The binder covers a strand of its target that is rich in charged side chains, along with parts of the neighbouring strands and helices and the C-terminus. The target is a KH domain-containing protein from Spiroplasma, and the binder is an antibody Fv.

Target sequence: MYVTLLERLIEPILLDKICEVEIRELVEKNHYDLILMVPKSLISVLIGKKGNTIRALSTIIESKAYLENNTIKLVINEF

Starting design: VH: QVQLVQSGAEVKKPGASVKVSCKAFGYTDDRYSIHWVRQAPGQGLEWVGWIRMRYGNTNYAQKFQGRVTMTRDTSISTAYMELSRLRSDDTAVYYCARLIPSQPKIDIWGQGTMVTVSS VL: DIQMTQSPSSVSASVGDRVTIACRASESVNVWVNWYQQRPGKAPQLLIYAASRLQSGVPSRFSGSGSGTDFTLTINSLQPEDFATYYCQQTNGYPYTFGGGTKLEIK

This is the structural model for those sequences.
Amino acid sequence: MYVTLLERLIEPILLDKICEVEIRELVEKNHYDLILMVPKSLISVLIGKKGNTIRALSTIIESKAYLENNTIKLVINEF
Amino acid sequence: QVQLVQSGAEVKKPGASVKVSCKAFGYTDDRYSIHWVRQAPGQGLEWVGWIRMRYGNTNYAQKFQGRVTMTRDTSISTAYMELSRLRSDDTAVYYCARLIPSQPKIDIWGQGTMVTVSS
Amino acid sequence: DIQMTQSPSSVSASVGDRVTIACRASESVNVWVNWYQQRPGKAPQLLIYAASRLQSGVPSRFSGSGSGTDFTLTINSLQPEDFATYYCQQTNGYPYTFGGGTKLEIK
């Protein structure tokens, strides 16, 4: 499940603050929109310097989706 | 089959506290939240707050801040809502409900617990 | 708090009719609106989530639409079991507020 994978990937980054985020998922056939809902104070941590963190998370999740013949898009939204 | 079973009806006087329990049956993990929603007689649904079972963190509607406490005991898959300093306008059916966070949606509701506050 | 204004507050209709119920949010909630049905004396039941997604086991005569601030629930070809009260709920941000409800009565 992509929600669980994303949670496991960000938990070591956020530590105690993991309880402040929500991960939402919209599915249409084999396409997944994965929406990481975060408070404003955590946006920069999850995006990372020059977007490096969000890009790395996306790469891992898209690779798993590809192997399962699925497509996935990860976005970060503010609460 | 997944099910939420709540504690029985309560009659309280103004100023007292009430603690309602909500036991989950048929669950295989703790990746859900229990939401509490109340409904006064003849009225609509009012969101009270939630507790995440995995982390134990809570969020309360501002109206109840300072009067409500939500807790859980993961060893028996049970959530609790305690409402203090009760007033007559707290008379309502209190529902617990499972919210699936990824959708987010409430897909399973408890049977409701009637709490009556009268002098 | 995000306010959900639901209209009409009640509607009378006959079996076979089409009914549309509206819900307006005080600010954008994207697609994060759910619809519930509550029969008298019973707990609510989920019909629609994420504005337009039909919950498993719900008849296809129920449909939802909208995004942003304006949302609708449509019931095509009403059945006797559809006479109940309907609530919208936004889940964009806490508190997850409900609309005031729409009572659907048999004519």

Every structure and every effect on binding described here is predicted by computer, not measured. Binder residues carry VH or VL, and unprefixed residues belong to the target. Numbering runs sequentially along each chain and follows no antibody scheme. Each mutant is built on and compared with the baseline, the best design so far.

What does VH P104->Q + VL W32->E do? The proline, in CDR-H3, rests against R24, and the tryptophan, in CDR-L1, covers R24, L26 and I35.

Result: The modelled interface deteriorates, and the starting design remains the baseline. The glutamine still touches R24 and the glutamate forms a salt bridge with it, but VL 32 leaves L26 and I35, and CDR-H3 loses its hydrogen bonds to the E25 backbone. A charge pair may be poor compensation for broad aromatic packing, though either edit could be responsible.

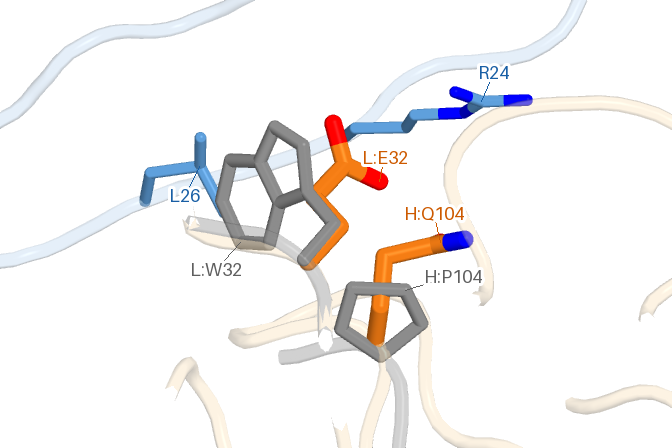
VL W32->E + VH P104->Q near R24 and L26, with the old binder laid onto the new pose, old side chains gray, new ones orange and target residues blue. Each close-up shows one of several predicted models, with close polar atoms joined by dashes; the text counts only contacts that most of the models share.

How does VH L99->Y + VL N92->Q fare? The CDR-H3 leucine has no consistent target contact, and the CDR-L3 asparagine only grazes R24, M37 and F79.

Result: The modelled interface improves, and this mutant becomes the baseline. The tyrosine lies against E22 and hydrogen-bonds to E22 and R24, while the glutamine bonds to the E78 backbone. VH Q103 loses its bond to E25. Longer reach to polar partners is a plausible reason, but the edits cannot be credited separately.

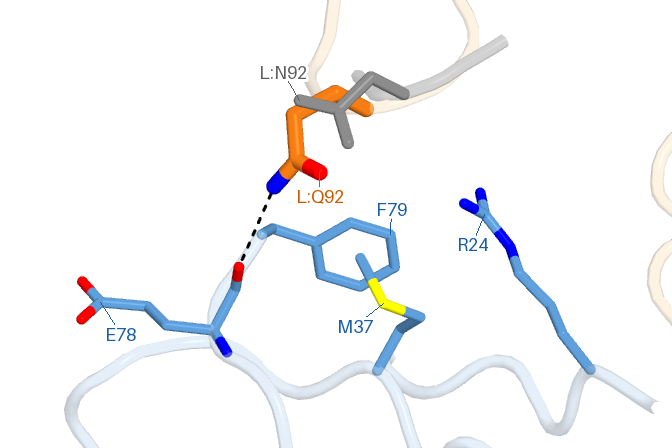
VL N92->Q beside R24, M37, E78 and F79.

What follows from VH M53->E + VH P101->I? The CDR-H2 methionine makes no lasting contact, and the CDR-H3 proline sits against E22.

Result: Both edits enter the baseline, as the modelled interface improves. The isoleucine keeps the E22 contact, and the glutamate finds no stable partner on the target. Nearby, VH R31 gains a hydrogen bond to T4 and VH R54 a salt bridge with E7, so the benefit may come indirectly, through loop positioning.

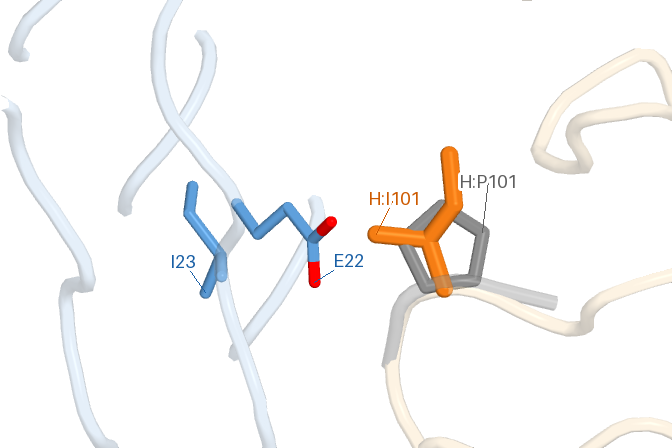
VH P101->I beside E22 and I23.

What about VH N57->I? This CDR-H2 asparagine touches C19 and hydrogen-bonds to its backbone.

Result: The modelled interface is about the same, so the baseline stands. Isoleucine touches C19 without the bond, and hydrogen bonds from VH R52 and VH Y55 also disappear. Nonpolar contact with C19 may offset these losses.

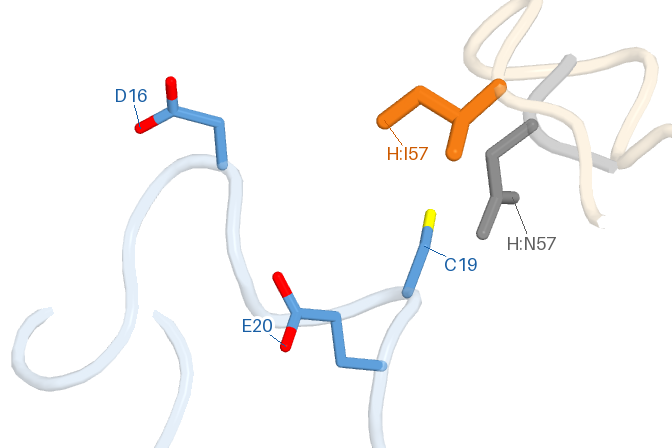
VH N57->I with D16, C19 and E20.

What happens with VH P104->A? The proline lies against R24.

Result: The modelled interface improves, and the alanine is carried forward. It still touches R24, while VH Y55 loses its bond to E7 and VH S102 its contact with V3. The contacts do not explain the gain; removing the proline ring may let CDR-H3 settle differently.

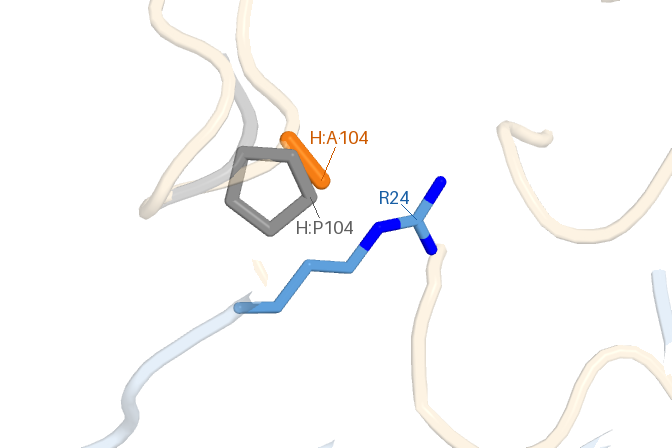
VH P104->A next to R24.

How does VL T91->Y + VL Y94->W compare? In CDR-L3, the threonine's backbone hydrogen-bonds to R24, and the tyrosine leans on F79.

Result: The modelled interface deteriorates, and the edits are dropped. Those contacts persist, while VH R31 loses its bond to T4 and VH S102 regains V3. No clear cause emerges, though the added bulk may fit poorly.

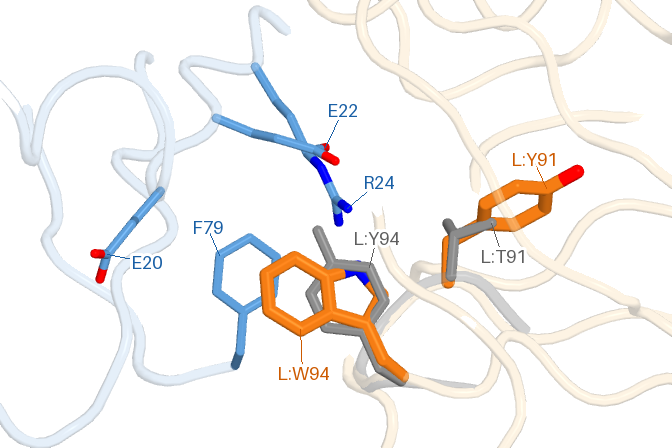
VL T91->Y + VL Y94->W with E20, E22, R24 and F79.

What does VH R31->Y + VH Y55->F change? The CDR-H1 arginine bonds to T4 and forms a salt bridge with E7, and the CDR-H2 tyrosine covers I18 and C19.

Result: The modelled interface holds roughly level, and neither edit is kept. VH Y31 contacts V3, E7 and I23 and bonds to the I23 backbone, while the phenylalanine retains only C19. The new contacts may balance the lost ones, which include bonds from VH R52 and VH N57 to the target backbone.

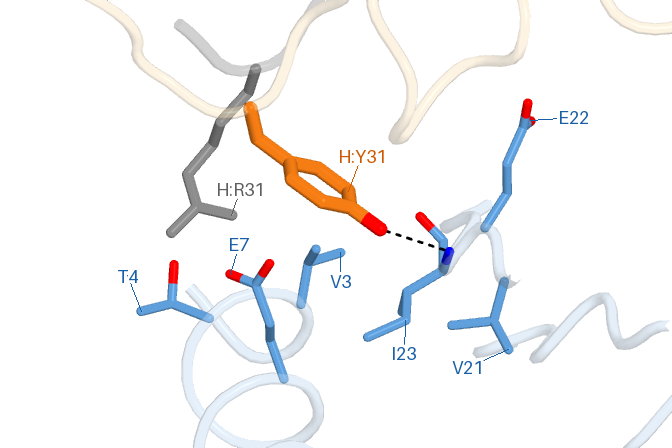
VH R31->Y among V3, T4, E7, V21, E22 and I23.

What is the effect of VL R53->K? This CDR-L2 arginine lies along L26 and bonds to the V27 backbone.

Result: With the modelled interface essentially unchanged, arginine stays. Lysine makes the same contacts, probably because it too offers a long stem ending in a hydrogen-bond donor.

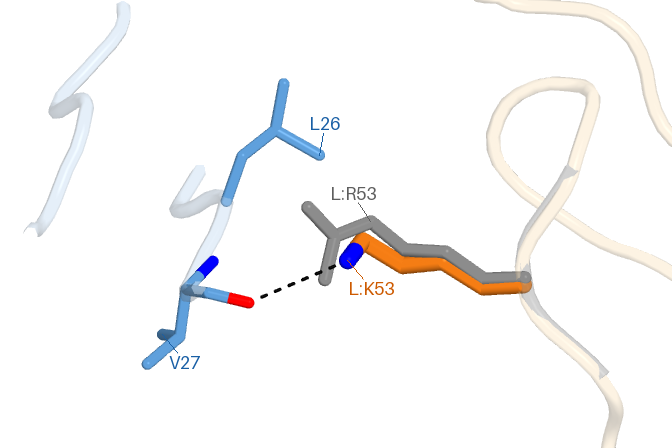
VL R53->K beside L26 and V27.

How does VH S102->F fare? This CDR-H3 serine hydrogen-bonds to E25, backbone to backbone.

Result: The modelled interface is much as before, and the edit is set aside. The backbone bond survives, and the ring's added contact with M1 and V3 appears to bring little net benefit.

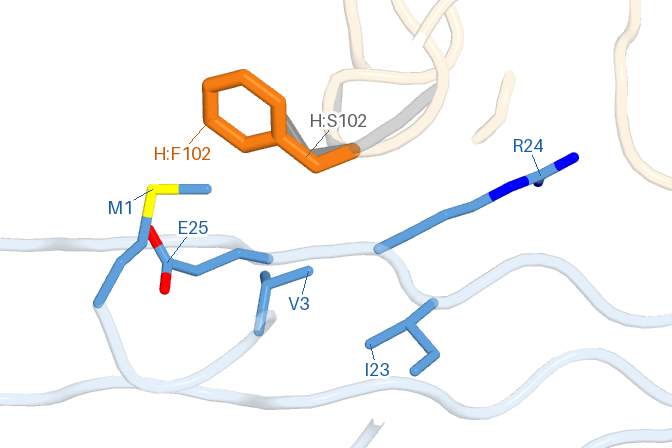
VH S102->F with M1, V3, I23, R24 and E25.

What comes of VH R31->K + VH I101->L? The arginine engages T4 and E7, and the isoleucine rests on E22.

Result: The modelled interface stays about level, leaving the baseline in place. Lysine keeps the T4 bond but not the salt bridge, and VH Y55 regains its bond to E7. Leucine touches E22, apparently an adequate substitute of similar size and character.

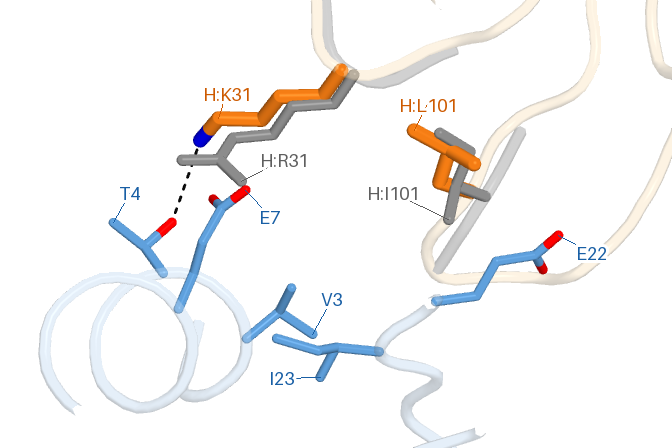
VH R31->K + VH I101->L with V3, T4, E7, E22 and I23.

What happens with VH I101->N + VL W32->V? The isoleucine contacts E22, and the tryptophan spans R24, L26 and I35.

Result: The modelled interface deteriorates sharply, and the mutant is discarded. Asparagine still meets E22, but valine merely brushes R24. Losing the broad ring is a likely cause, as in the mutant carrying VL W32->E, although a polar residue at VH 101 may contribute.

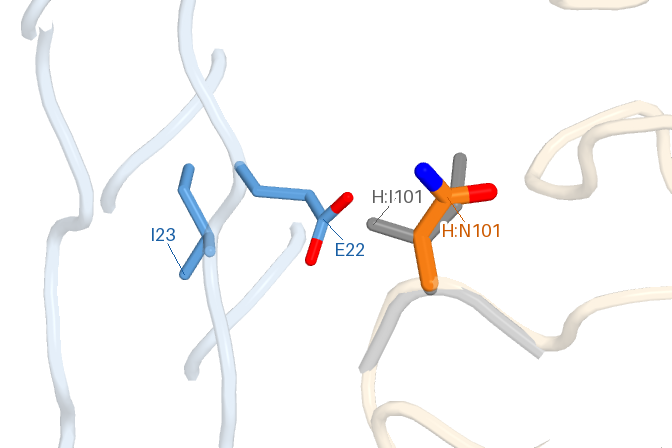
VH I101->N beside E22 and I23.

What about VH R52->G + VH Y99->K? The CDR-H2 arginine bonds to the backbone of C19 and V21, and the tyrosine to E22 and R24.

Result: A large deterioration of the modelled interface leaves the baseline as it is. Glycine has no side chain to reach the target, and lysine forms a salt bridge with E22 but misses R24. VH R31 also loses its bond to T4, VH R54 its salt bridge with E7 and VH I101 its packing on E22. This suggests a wider disturbance that either edit could cause.

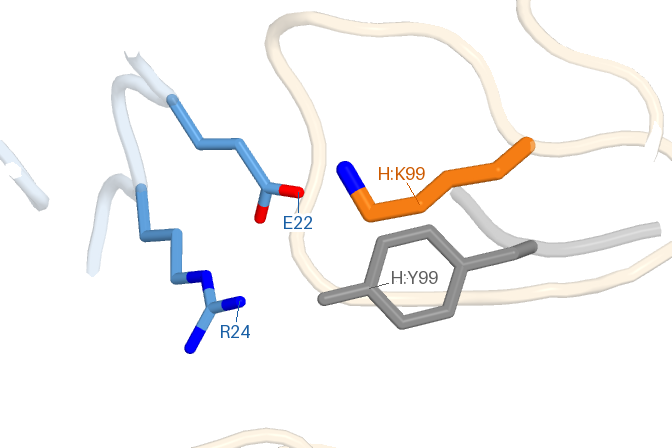
VH Y99->K beside E22 and R24.

How does VH I101->Y compare? The isoleucine sits against E22.

Result: The modelled interface deteriorates, so isoleucine stays. Tyrosine also contacts E22, but VH R31 loses its bond to T4. The larger ring may nudge the neighbouring loop.

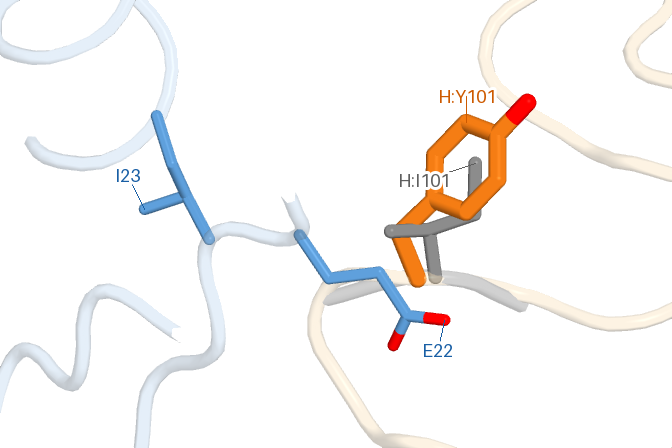
VH I101->Y beside E22 and I23.

What does VH Y55->F + VH S102->L do? The tyrosine covers I18 and C19, and the serine's backbone pairs with that of E25.

Result: The modelled interface barely changes, and neither edit is adopted. Those contacts all remain, and leucine adds packing against V3, R24 and E25. Neither hydroxyl seems necessary.

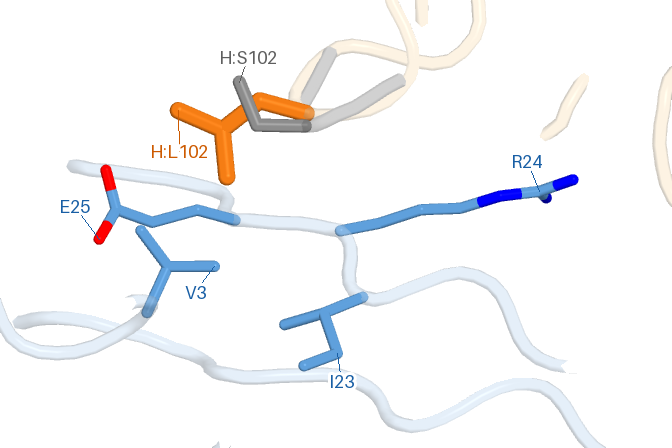
VH S102->L with V3, I23, R24 and E25.

What follows from VL Q92->S? The glutamine bonds to the E78 backbone.

Result: The modelled interface is about the same, and glutamine stays. Serine only skims M37, E78 and F79. The bond thus seems dispensable, which points to VH L99->Y as the likelier source of the earlier joint gain.

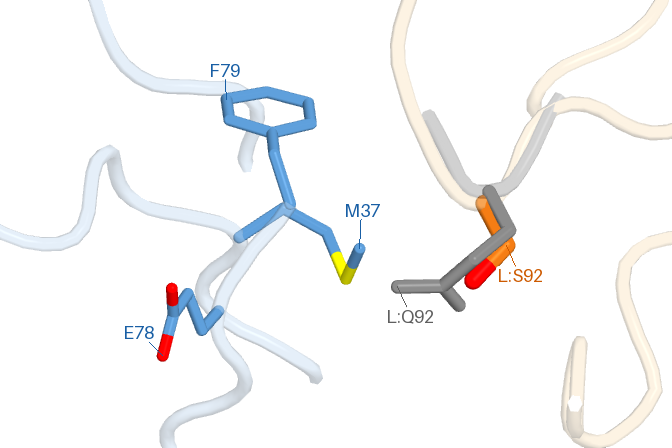
VL Q92->S near M37, E78 and F79.

How does VL T91->V + VL Y96->A fare? The threonine's backbone bonds to R24, and the CDR-L3 tyrosine bonds to E22 and R24.

Result: The modelled interface holds about steady, and the baseline is retained. Valine preserves the backbone bond, while alanine makes no consistent contact. VH Y99 engages the same target residues and may make the loss tolerable.

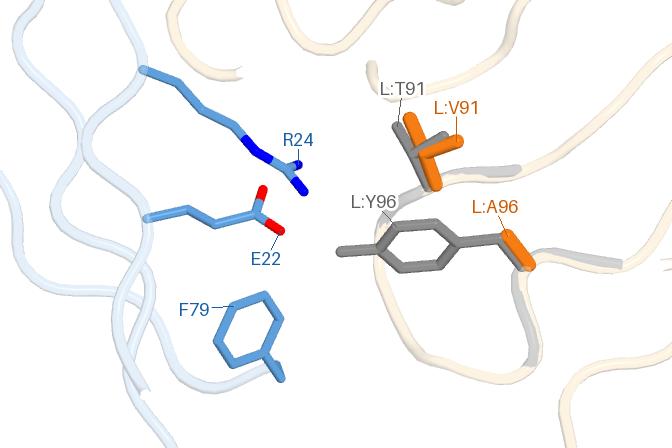
VL T91->V + VL Y96->A with E22, R24 and F79.

What is the effect of VH R31->L? The arginine bonds to T4 and pairs with the charge of E7.

Result: The modelled interface is essentially unchanged, and arginine stays. Leucine has no lasting contact, while VH Y55 regains its bond to E7, perhaps compensating.

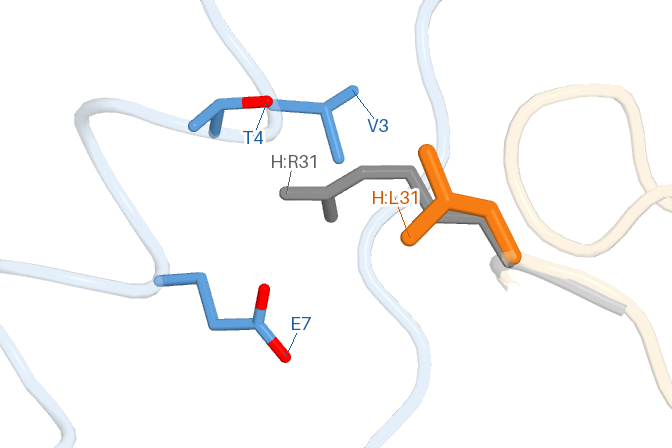
VH R31->L near V3, T4 and E7.

The best design overall carries VH M53->E + VH L99->Y + VH P101->I + VH P104->A + VL N92->Q. Its modelled interface is far better than the starting one and is predicted with confidence.

Final design: VH: QVQLVQSGAEVKKPGASVKVSCKAFGYTDDRYSIHWVRQAPGQGLEWVGWIRERYGNTNYAQKFQGRVTMTRDTSISTAYMELSRLRSDDTAVYYCARYIISQAKIDIWGQGTMVTVSS VL: DIQMTQSPSSVSASVGDRVTIACRASESVNVWVNWYQQRPGKAPQLLIYAASRLQSGVPSRFSGSGSGTDFTLTINSLQPEDFATYYCQQTQGYPYTFGGGTKLEIK

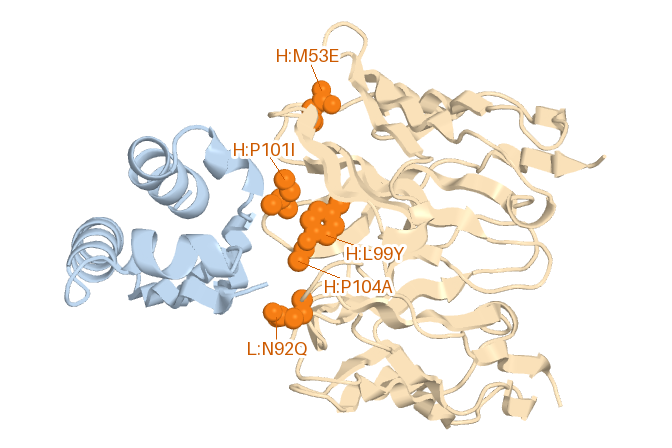
The whole final complex, with the target pale blue, the binder pale orange and side chains that differ from the start as orange spheres.

The predictions favor a binder that combines packing and hydrogen bonds along the strand from E22 to V27. They point to a broad aromatic at VL 32 over R24, L26 and I35, a tyrosine at VH 99 linking E22 and R24, and an arginine at VH 52 reaching the backbone of C19 and V21, though the evidence for each comes from paired edits. Within CDR-H3, they also favor a medium aliphatic side chain at VH 101 and alanine over proline at VH 104.

VH 31, VH 55, VH 57, VH 102, VL 53, VL 92 and VL 96 tolerate the substitutions tried. The predictions argue against shrinking VL W32, placing tyrosine at VH 101, enlarging VL 91 and VL 94 together, or replacing VH R52 and VH Y99 together. Although this surface is charged, both mutants that trade an aromatic ring for a salt bridge have poorer modelled interfaces.